Biochemist: The target is bacterial large ribosomal subunit protein uL29: MKARELQELRQGSSPQDLQEKVQDLKSELFNLRFQLATGQLENPMRIREVKKSIAQIKTILREKELRAFEQ

The starting nanobody, numbered sequentially, is: QVQLVESVGGLVQPGDSLRLSCAASGPTGRVKVMAWFRQVPGKEREFVSHITGDNVTDYADSVEGRFTISRDSAKRTVYLQMNTLAPEDTAAYYCAAALKYYLFLDDPSLYDSWGQGTLVTVSS

Predicted complex (target, then binder):
């Protein structure tokens, strides 16, 4: 994800919405891995981008949890 | 079932602007992504633009800078502002909705609901 998109998620998305995004992205990752295994995936870099985006969203979730704890 | 209805398109001259709208009805609270696709007869549907529930937008390279996707405050109507139209923009334009968020939303098979399409003709 781009830095602007991540900032929008930090400011505007609930932890529940972010958790849903992670689950949806995990489904996408599974489908892309299947496409790669069957020779149907034209751009394997999509797998890397989805993995990166999952990690980035999980970091935002942890940041929100830590801020709520410090309050 | 989410139902989508596009506005009437039109016949315009090169360089003109046109604004399409897509009204969504039914269980729209489950919609994660709204998108526009277009299709020239004999070709596959081509991604144009999408907008997520978080107002994150993206555009096909061929329309970026000329087209703008937006949404009303109720999140039931999506708009496509098409500026600087050219003959190559002539197509049937379709509104689509997805119930899951995906990072790569350019594949028509990912969309759960479709409008009936509206014709935009840019004279040559």
């Amino acid at each position: 994800m781009k830095a602007r998109e991540l900032q929008e998620l930090r400011q505007g998305s609930s932890p529940q919405d972010l958790q849903e995004k992670v689950q949806d992205l995990k489904s996408e990752l599974f489908n892309l891995r299947f496409q790669l295994a069957t020779g149907q995936l034209e751009n394997p870099m999509r797998i890397r981008e989805v993995k990166k985006s999952i990690a980035q969203i999980k970091t935002i979730l942890r940041e929100k949890e830590l801020r709520a704890f410090e309050q | 079932q989410v139902q989508l209805v596009e506005s009437v398109g039109g016949l315009v001259q090169p360089g003109d602007s046109l604004r399409l709208s897509c009204a969504a009805s039914g269980p729209t609270g489950r919609v994660k992504v709204m998108a526009w696709f277009r299709q020239v007869p004999g070709k596959e549907r081509e991604f144009v633009s999408h907008i997520t529930g978080d107002n994150v937008t993206d555009y096909a390279d061929s329309v970026e800078g000329r087209f703008t996707i937006s949404r009303d405050s109720a999140k039931r109507t999506v708009y496509l502002q098409m500026n600087t139209l050219a003959p190559e923009d002539t197509a049937a334009y379709y509104c689509a909705a997805a119930l899951k968020y995906y990072l790569f939303l350019d594949d028509p098979s990912l969309y759960d609901s479709w409008g009936q399409g509206t014709l935009v003709t840019v004279s040559s």

Structural biologist: Every structure and binding change here comes from prediction, not measurement.

Biochemist: What does K100S+Y102F+L103R do in the nanobody's CDR3?

Structural biologist: It is predicted to destabilize the complex severely, leaving no reliable binding pose. Originally, Lys100 rests against target Asp24, Tyr102 against Glu28, and Leu103 against Met1, Glu49, Val50 and Ser53. Arginine may suit that partly nonpolar patch poorly, though any of the edits could be responsible.

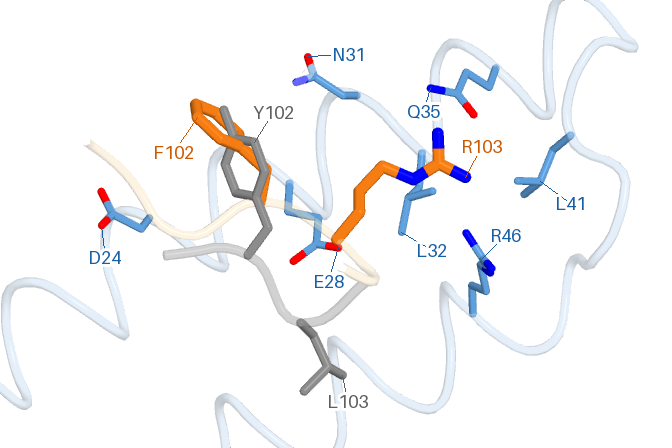
L103R and Y102F overlaid on the earlier pose near target Asp24, Glu28 and Arg46, with old side chains gray, new ones orange and target residues blue. Only one of the repeated predictions is pictured each time, with dashes for its possible hydrogen bonds; the text follows the consensus of the predictions, so the two can differ.

Biochemist: And D54N+K100F+L103Y?

Structural biologist: This variant underperforms badly in silico, with no dependable placement. Asp54, in CDR2, loses the charge behind its salt bridge to target Lys21, while position 100 loses its positive charge beside target Asp24. Tyrosine might also crowd Leu103's site.

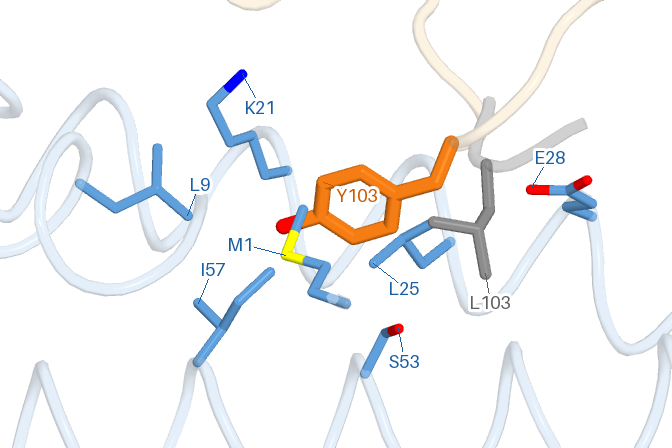
L103Y superimposed on the earlier pose near target Met1, Glu28 and Ser53.

Biochemist: What about Y101F+L103P+F104E?

Structural biologist: It is predicted to destabilize the complex greatly, and its pose is uncertain. The backbones of Leu103 and Phe104 normally hydrogen-bond to target Glu28. Proline lacks an amide hydrogen, and glutamate puts negative charge where Phe104 lies against target Arg46, Glu49 and Val50. Either could hurt.

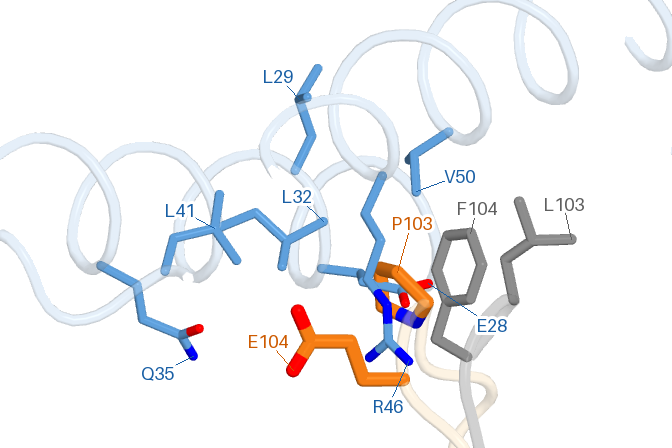
L103P and F104E overlaid on the earlier pose near target Glu28, Arg46 and Val50.

Biochemist: How does K100N+Y101H+Y102N fare?

Structural biologist: In silico it underperforms heavily, without a convincing pose. Tyr101 ordinarily touches target Met1, Lys21, Asp24 and Leu25. Shrinking it and both neighbors may remove too much contact surface.

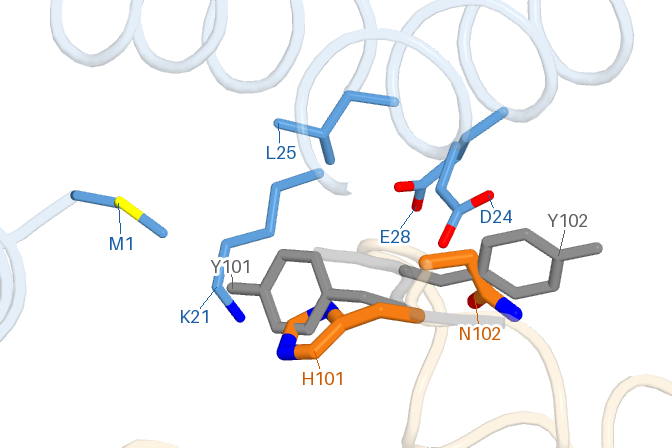
Y101H and Y102N placed on the earlier pose near target Lys21, Asp24 and Glu28.

Biochemist: And Y101V alone?

Structural biologist: That is predicted to destabilize the complex sharply. No trustworthy pose emerges, but short, branched valine probably cannot reproduce the ring's reach, and its side chain cannot hydrogen-bond.

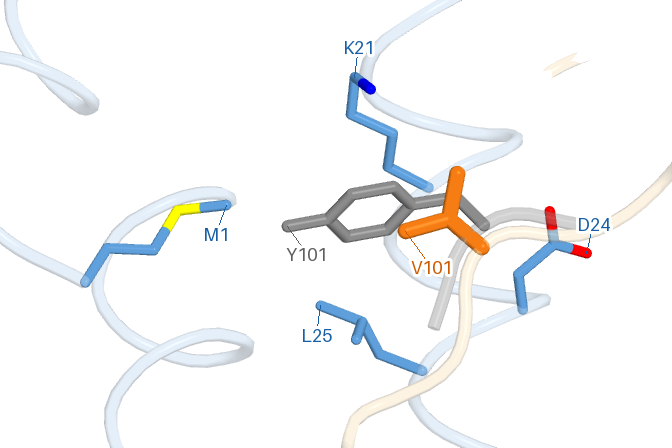
Y101V overlaid on the earlier pose beside target Met1, Lys21, Asp24 and Leu25.

Biochemist: What happens with D54W+K100N+F104N?

Structural biologist: It underperforms by a wide margin in silico and finds no clear placement. Bulky tryptophan replaces an aspartate that hydrogen-bonds to target Ser13 and pairs with Lys21. Lys100's charge and Phe104's ring also go, so the cause is ambiguous.

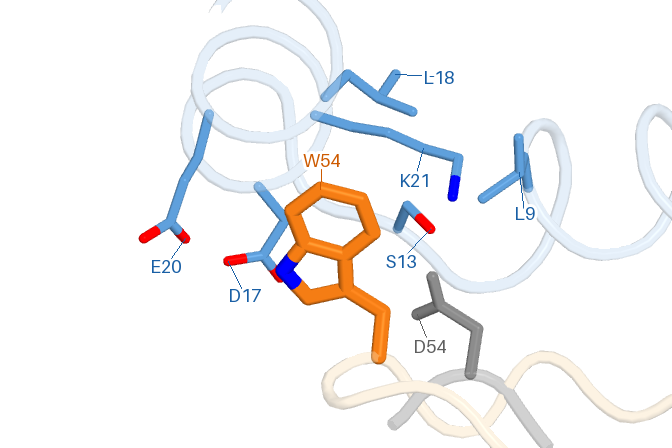
D54W near target Leu9, Ser13 and Lys21.

Biochemist: How about Y102W+L103V+F104L?

Structural biologist: These edits are predicted to destabilize the complex strongly, leaving the pose unresolved. All retain their general chemical character, which suggests that shape matters around target Glu28 and Val50.

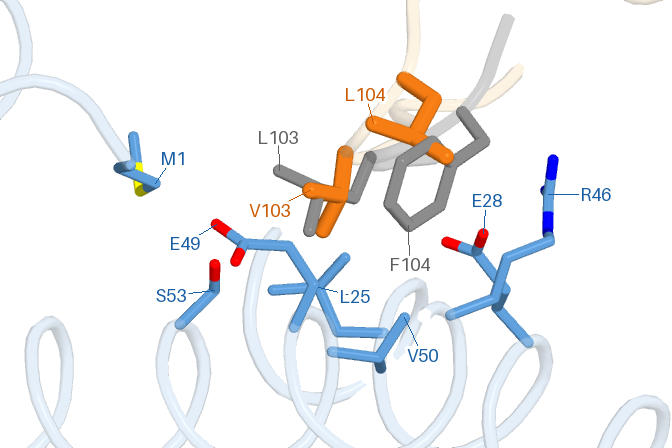
L103V and F104L near target Glu28, Glu49 and Val50.

Biochemist: What does Y101M give?

Structural biologist: It underperforms drastically in silico, with no settled pose. Methionine is longer than valine, yet evidently nonpolar bulk alone does not replace tyrosine beside target Lys21 and Asp24.

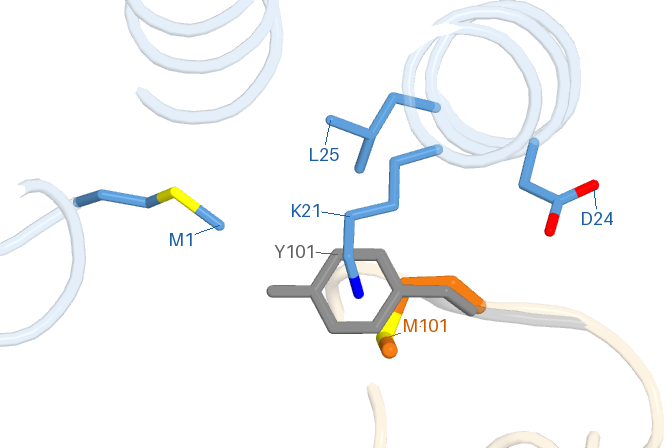
Y101M superimposed on the earlier pose beside target Met1, Lys21, Asp24 and Leu25.

Biochemist: And K100M+L103A+D106R?

Structural biologist: The combination is predicted to destabilize the complex severely, and no credible pose results. Asp106's salt bridge to target Arg46 gives way to possible repulsion, while alanine trims Leu103's packing and methionine removes Lys100's charge.

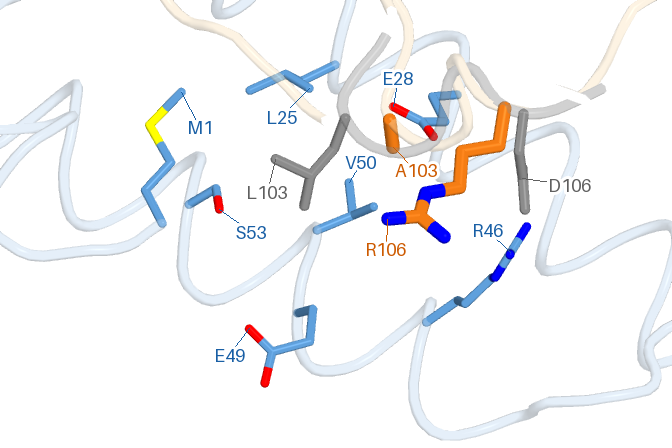
L103A and D106R overlaid on the earlier pose near target Arg46, Glu49 and Val50.

Biochemist: What about G29D+V56L+Y101N?

Structural biologist: This variant outperforms the start in silico and becomes the working design. Leu56 extends valine's contact with target Glu5 to Glu8 and Leu9. Asn101 gives up target Met1 and Leu25, but keeps the backbone hydrogen bond to Asp24 and adds a hydrogen bond to Lys21. Its polar side chain may supply something valine and methionine lack. Position 29, in CDR1, makes no consistent contact before or after. No single edit can be credited.

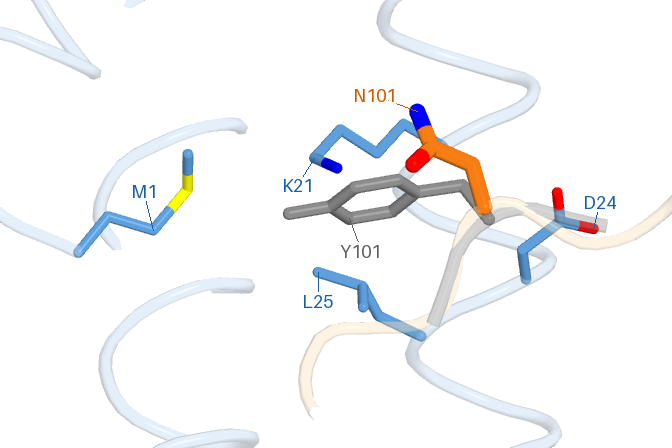
Y101N beside target Met1, Lys21, Asp24 and Leu25.

Biochemist: What follows from D106E?

Structural biologist: It is predicted to stabilize the complex, so it joins the working design. The local contacts do not explain this: Glu106 loses the salt bridge to target Arg46 and gains no lasting partner. Elsewhere, binder Asp58 pairs with target Arg4 and Asn101 adds a backbone hydrogen bond to Lys21, perhaps reflecting a small shift in pose.

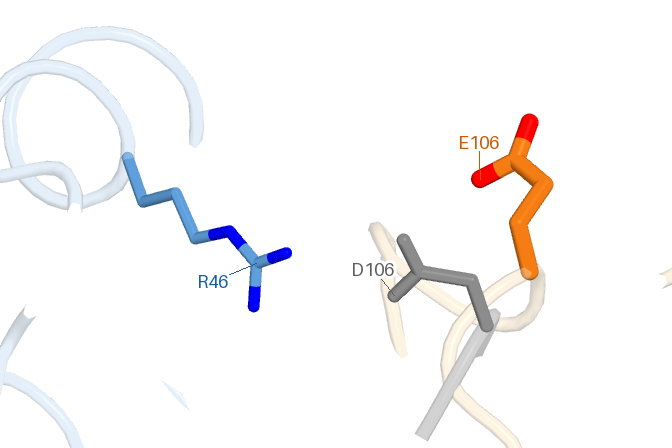
D106E near target Arg46.

Biochemist: And K100Y+Y102D+F104Y?

Structural biologist: Against the working design it underperforms greatly in silico, with no reliable pose. Lys100's salt bridge to target Asp24, present in that design, is removed. Asp102 also brings negative charge toward target Asp24 and Glu28, which plausibly repel it.

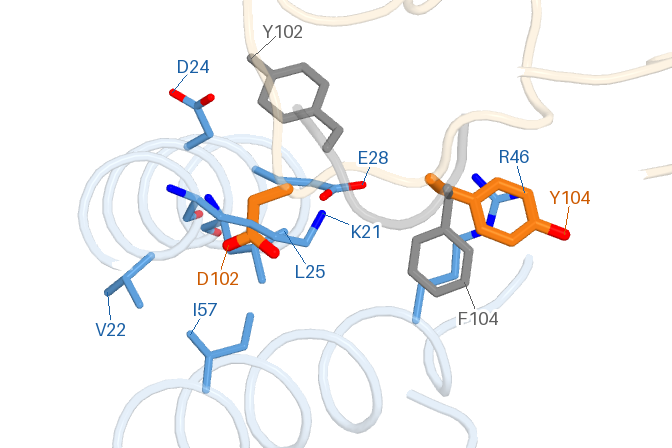
F104Y and Y102D placed on the earlier pose near target Asp24, Glu28 and Arg46.

Biochemist: How does T57Y+K100R+E106D compare?

Structural biologist: It is predicted to stabilize the complex and carries forward. Thr57, in CDR2, only grazes target Arg4 and Glu8, whereas tyrosine hydrogen-bonds to Arg4. Arg100 preserves the salt bridge to target Asp24, and Asp106 restores the one to Arg46. Binder Lys32 and Asp54 regain their pairings with target Glu20 and Lys21, although Asp58 loses Arg4. The gain belongs to the edits collectively.

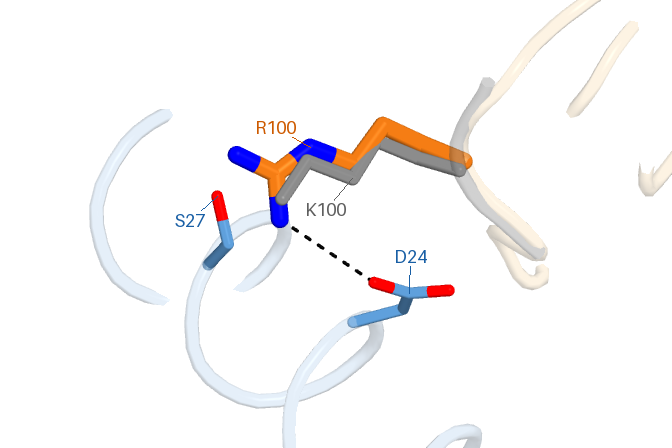
K100R beside target Asp24 and Ser27.

Biochemist: What about R100H+F104Y+D106E?

Structural biologist: That underperforms markedly in silico and lacks a dependable pose. Glu106 is tolerated earlier, so suspicion falls on the others. Mostly neutral histidine is a poor substitute for arginine opposite target Asp24, and Tyr104's hydroxyl may fit badly near target Glu49 and Val50.

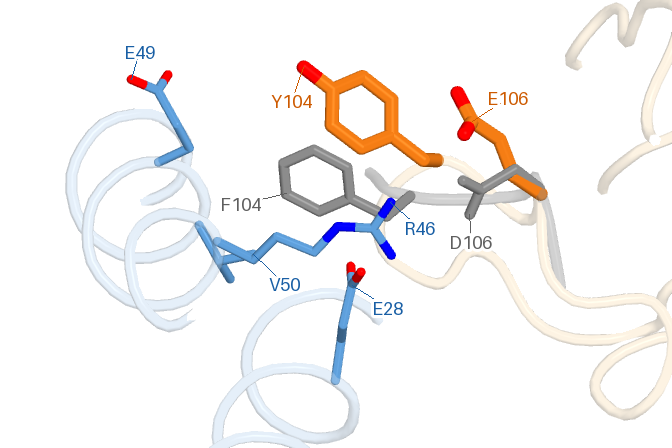
F104Y and D106E overlaid on the earlier pose near target Arg46, Glu49 and Val50.

Biochemist: And R100K+Y102L+L103W?

Structural biologist: It is predicted to destabilize the complex greatly, with its placement uncertain. Lys100 serves in earlier working designs, making it the least likely cause. Leucine cannot make the hydrogen bonds Tyr102 now forms with target Ser27 and Asn31, and Trp103 may be too large beside target Val50.

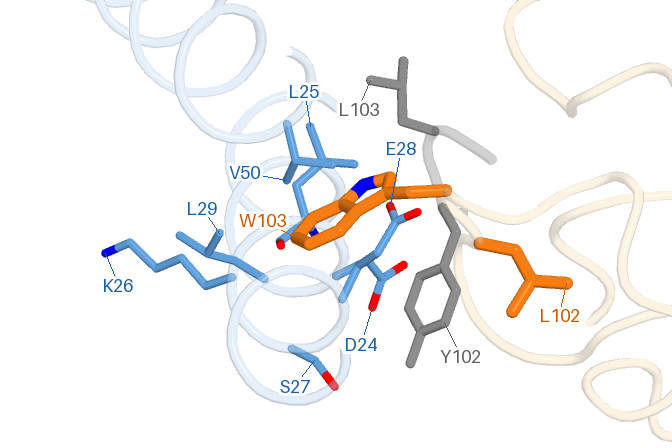
L103W and Y102L superimposed on the earlier pose near target Ser27, Glu28 and Val50.

Biochemist: What does Y57G do?

Structural biologist: In silico it underperforms substantially. The hydrogen bond to target Arg4 disappears, Asp54 loses target Leu9 and Lys21, and Leu56 loses Glu5. Since threonine manages without that hydrogen bond, glycine's flexibility may also be unsettling CDR2.

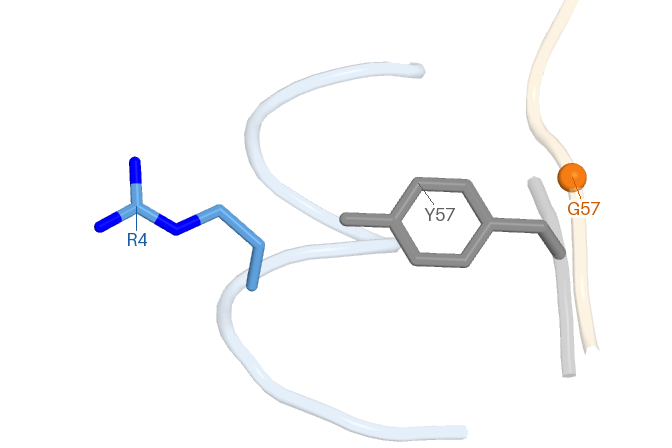
Y57G near target Arg4.

Biochemist: Which design comes out best overall?

Structural biologist: The one carrying G29D+V56L+T57Y+K100R+Y101N, which far outperforms the start in silico and has a confidently predicted interface: QVQLVESVGGLVQPGDSLRLSCAASGPTDRVKVMAWFRQVPGKEREFVSHITGDNLYDYADSVEGRFTISRDSAKRTVYLQMNTLAPEDTAAYYCAAALRNYLFLDDPSLYDSWGQGTLVTVSS

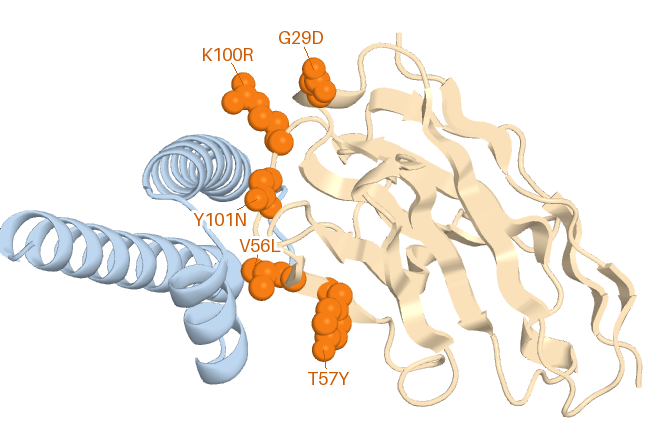
The final complex, with the target pale blue, the binder pale orange and side chains that differ from the start as orange spheres.

Biochemist: What does this target want from a binder?

Structural biologist: The predictions favor complementary charges along its helices: binder Lys32 facing target Glu20 and Asp24, arginine or lysine at 100 facing Asp24, and Asp54 facing Lys21. Position 106 accepts either acidic residue, so its salt bridge to target Arg46 appears optional.

In CDR3, they favor hydrogen-bonding Asn101 and Tyr102, followed by Leu103 and Phe104, which cover target Glu49 and Val50 while their backbones hold Glu28. In CDR2, they favor Leu56 against target Glu5, Glu8 and Leu9, and Tyr57 reaching Arg4.

Avoid valine or methionine at 101 and glycine at 57, each unfavorable alone. Every variant that removes the positive charge at 100 or alters 102, 103 or 104 also fares poorly, though that evidence comes only from combined edits.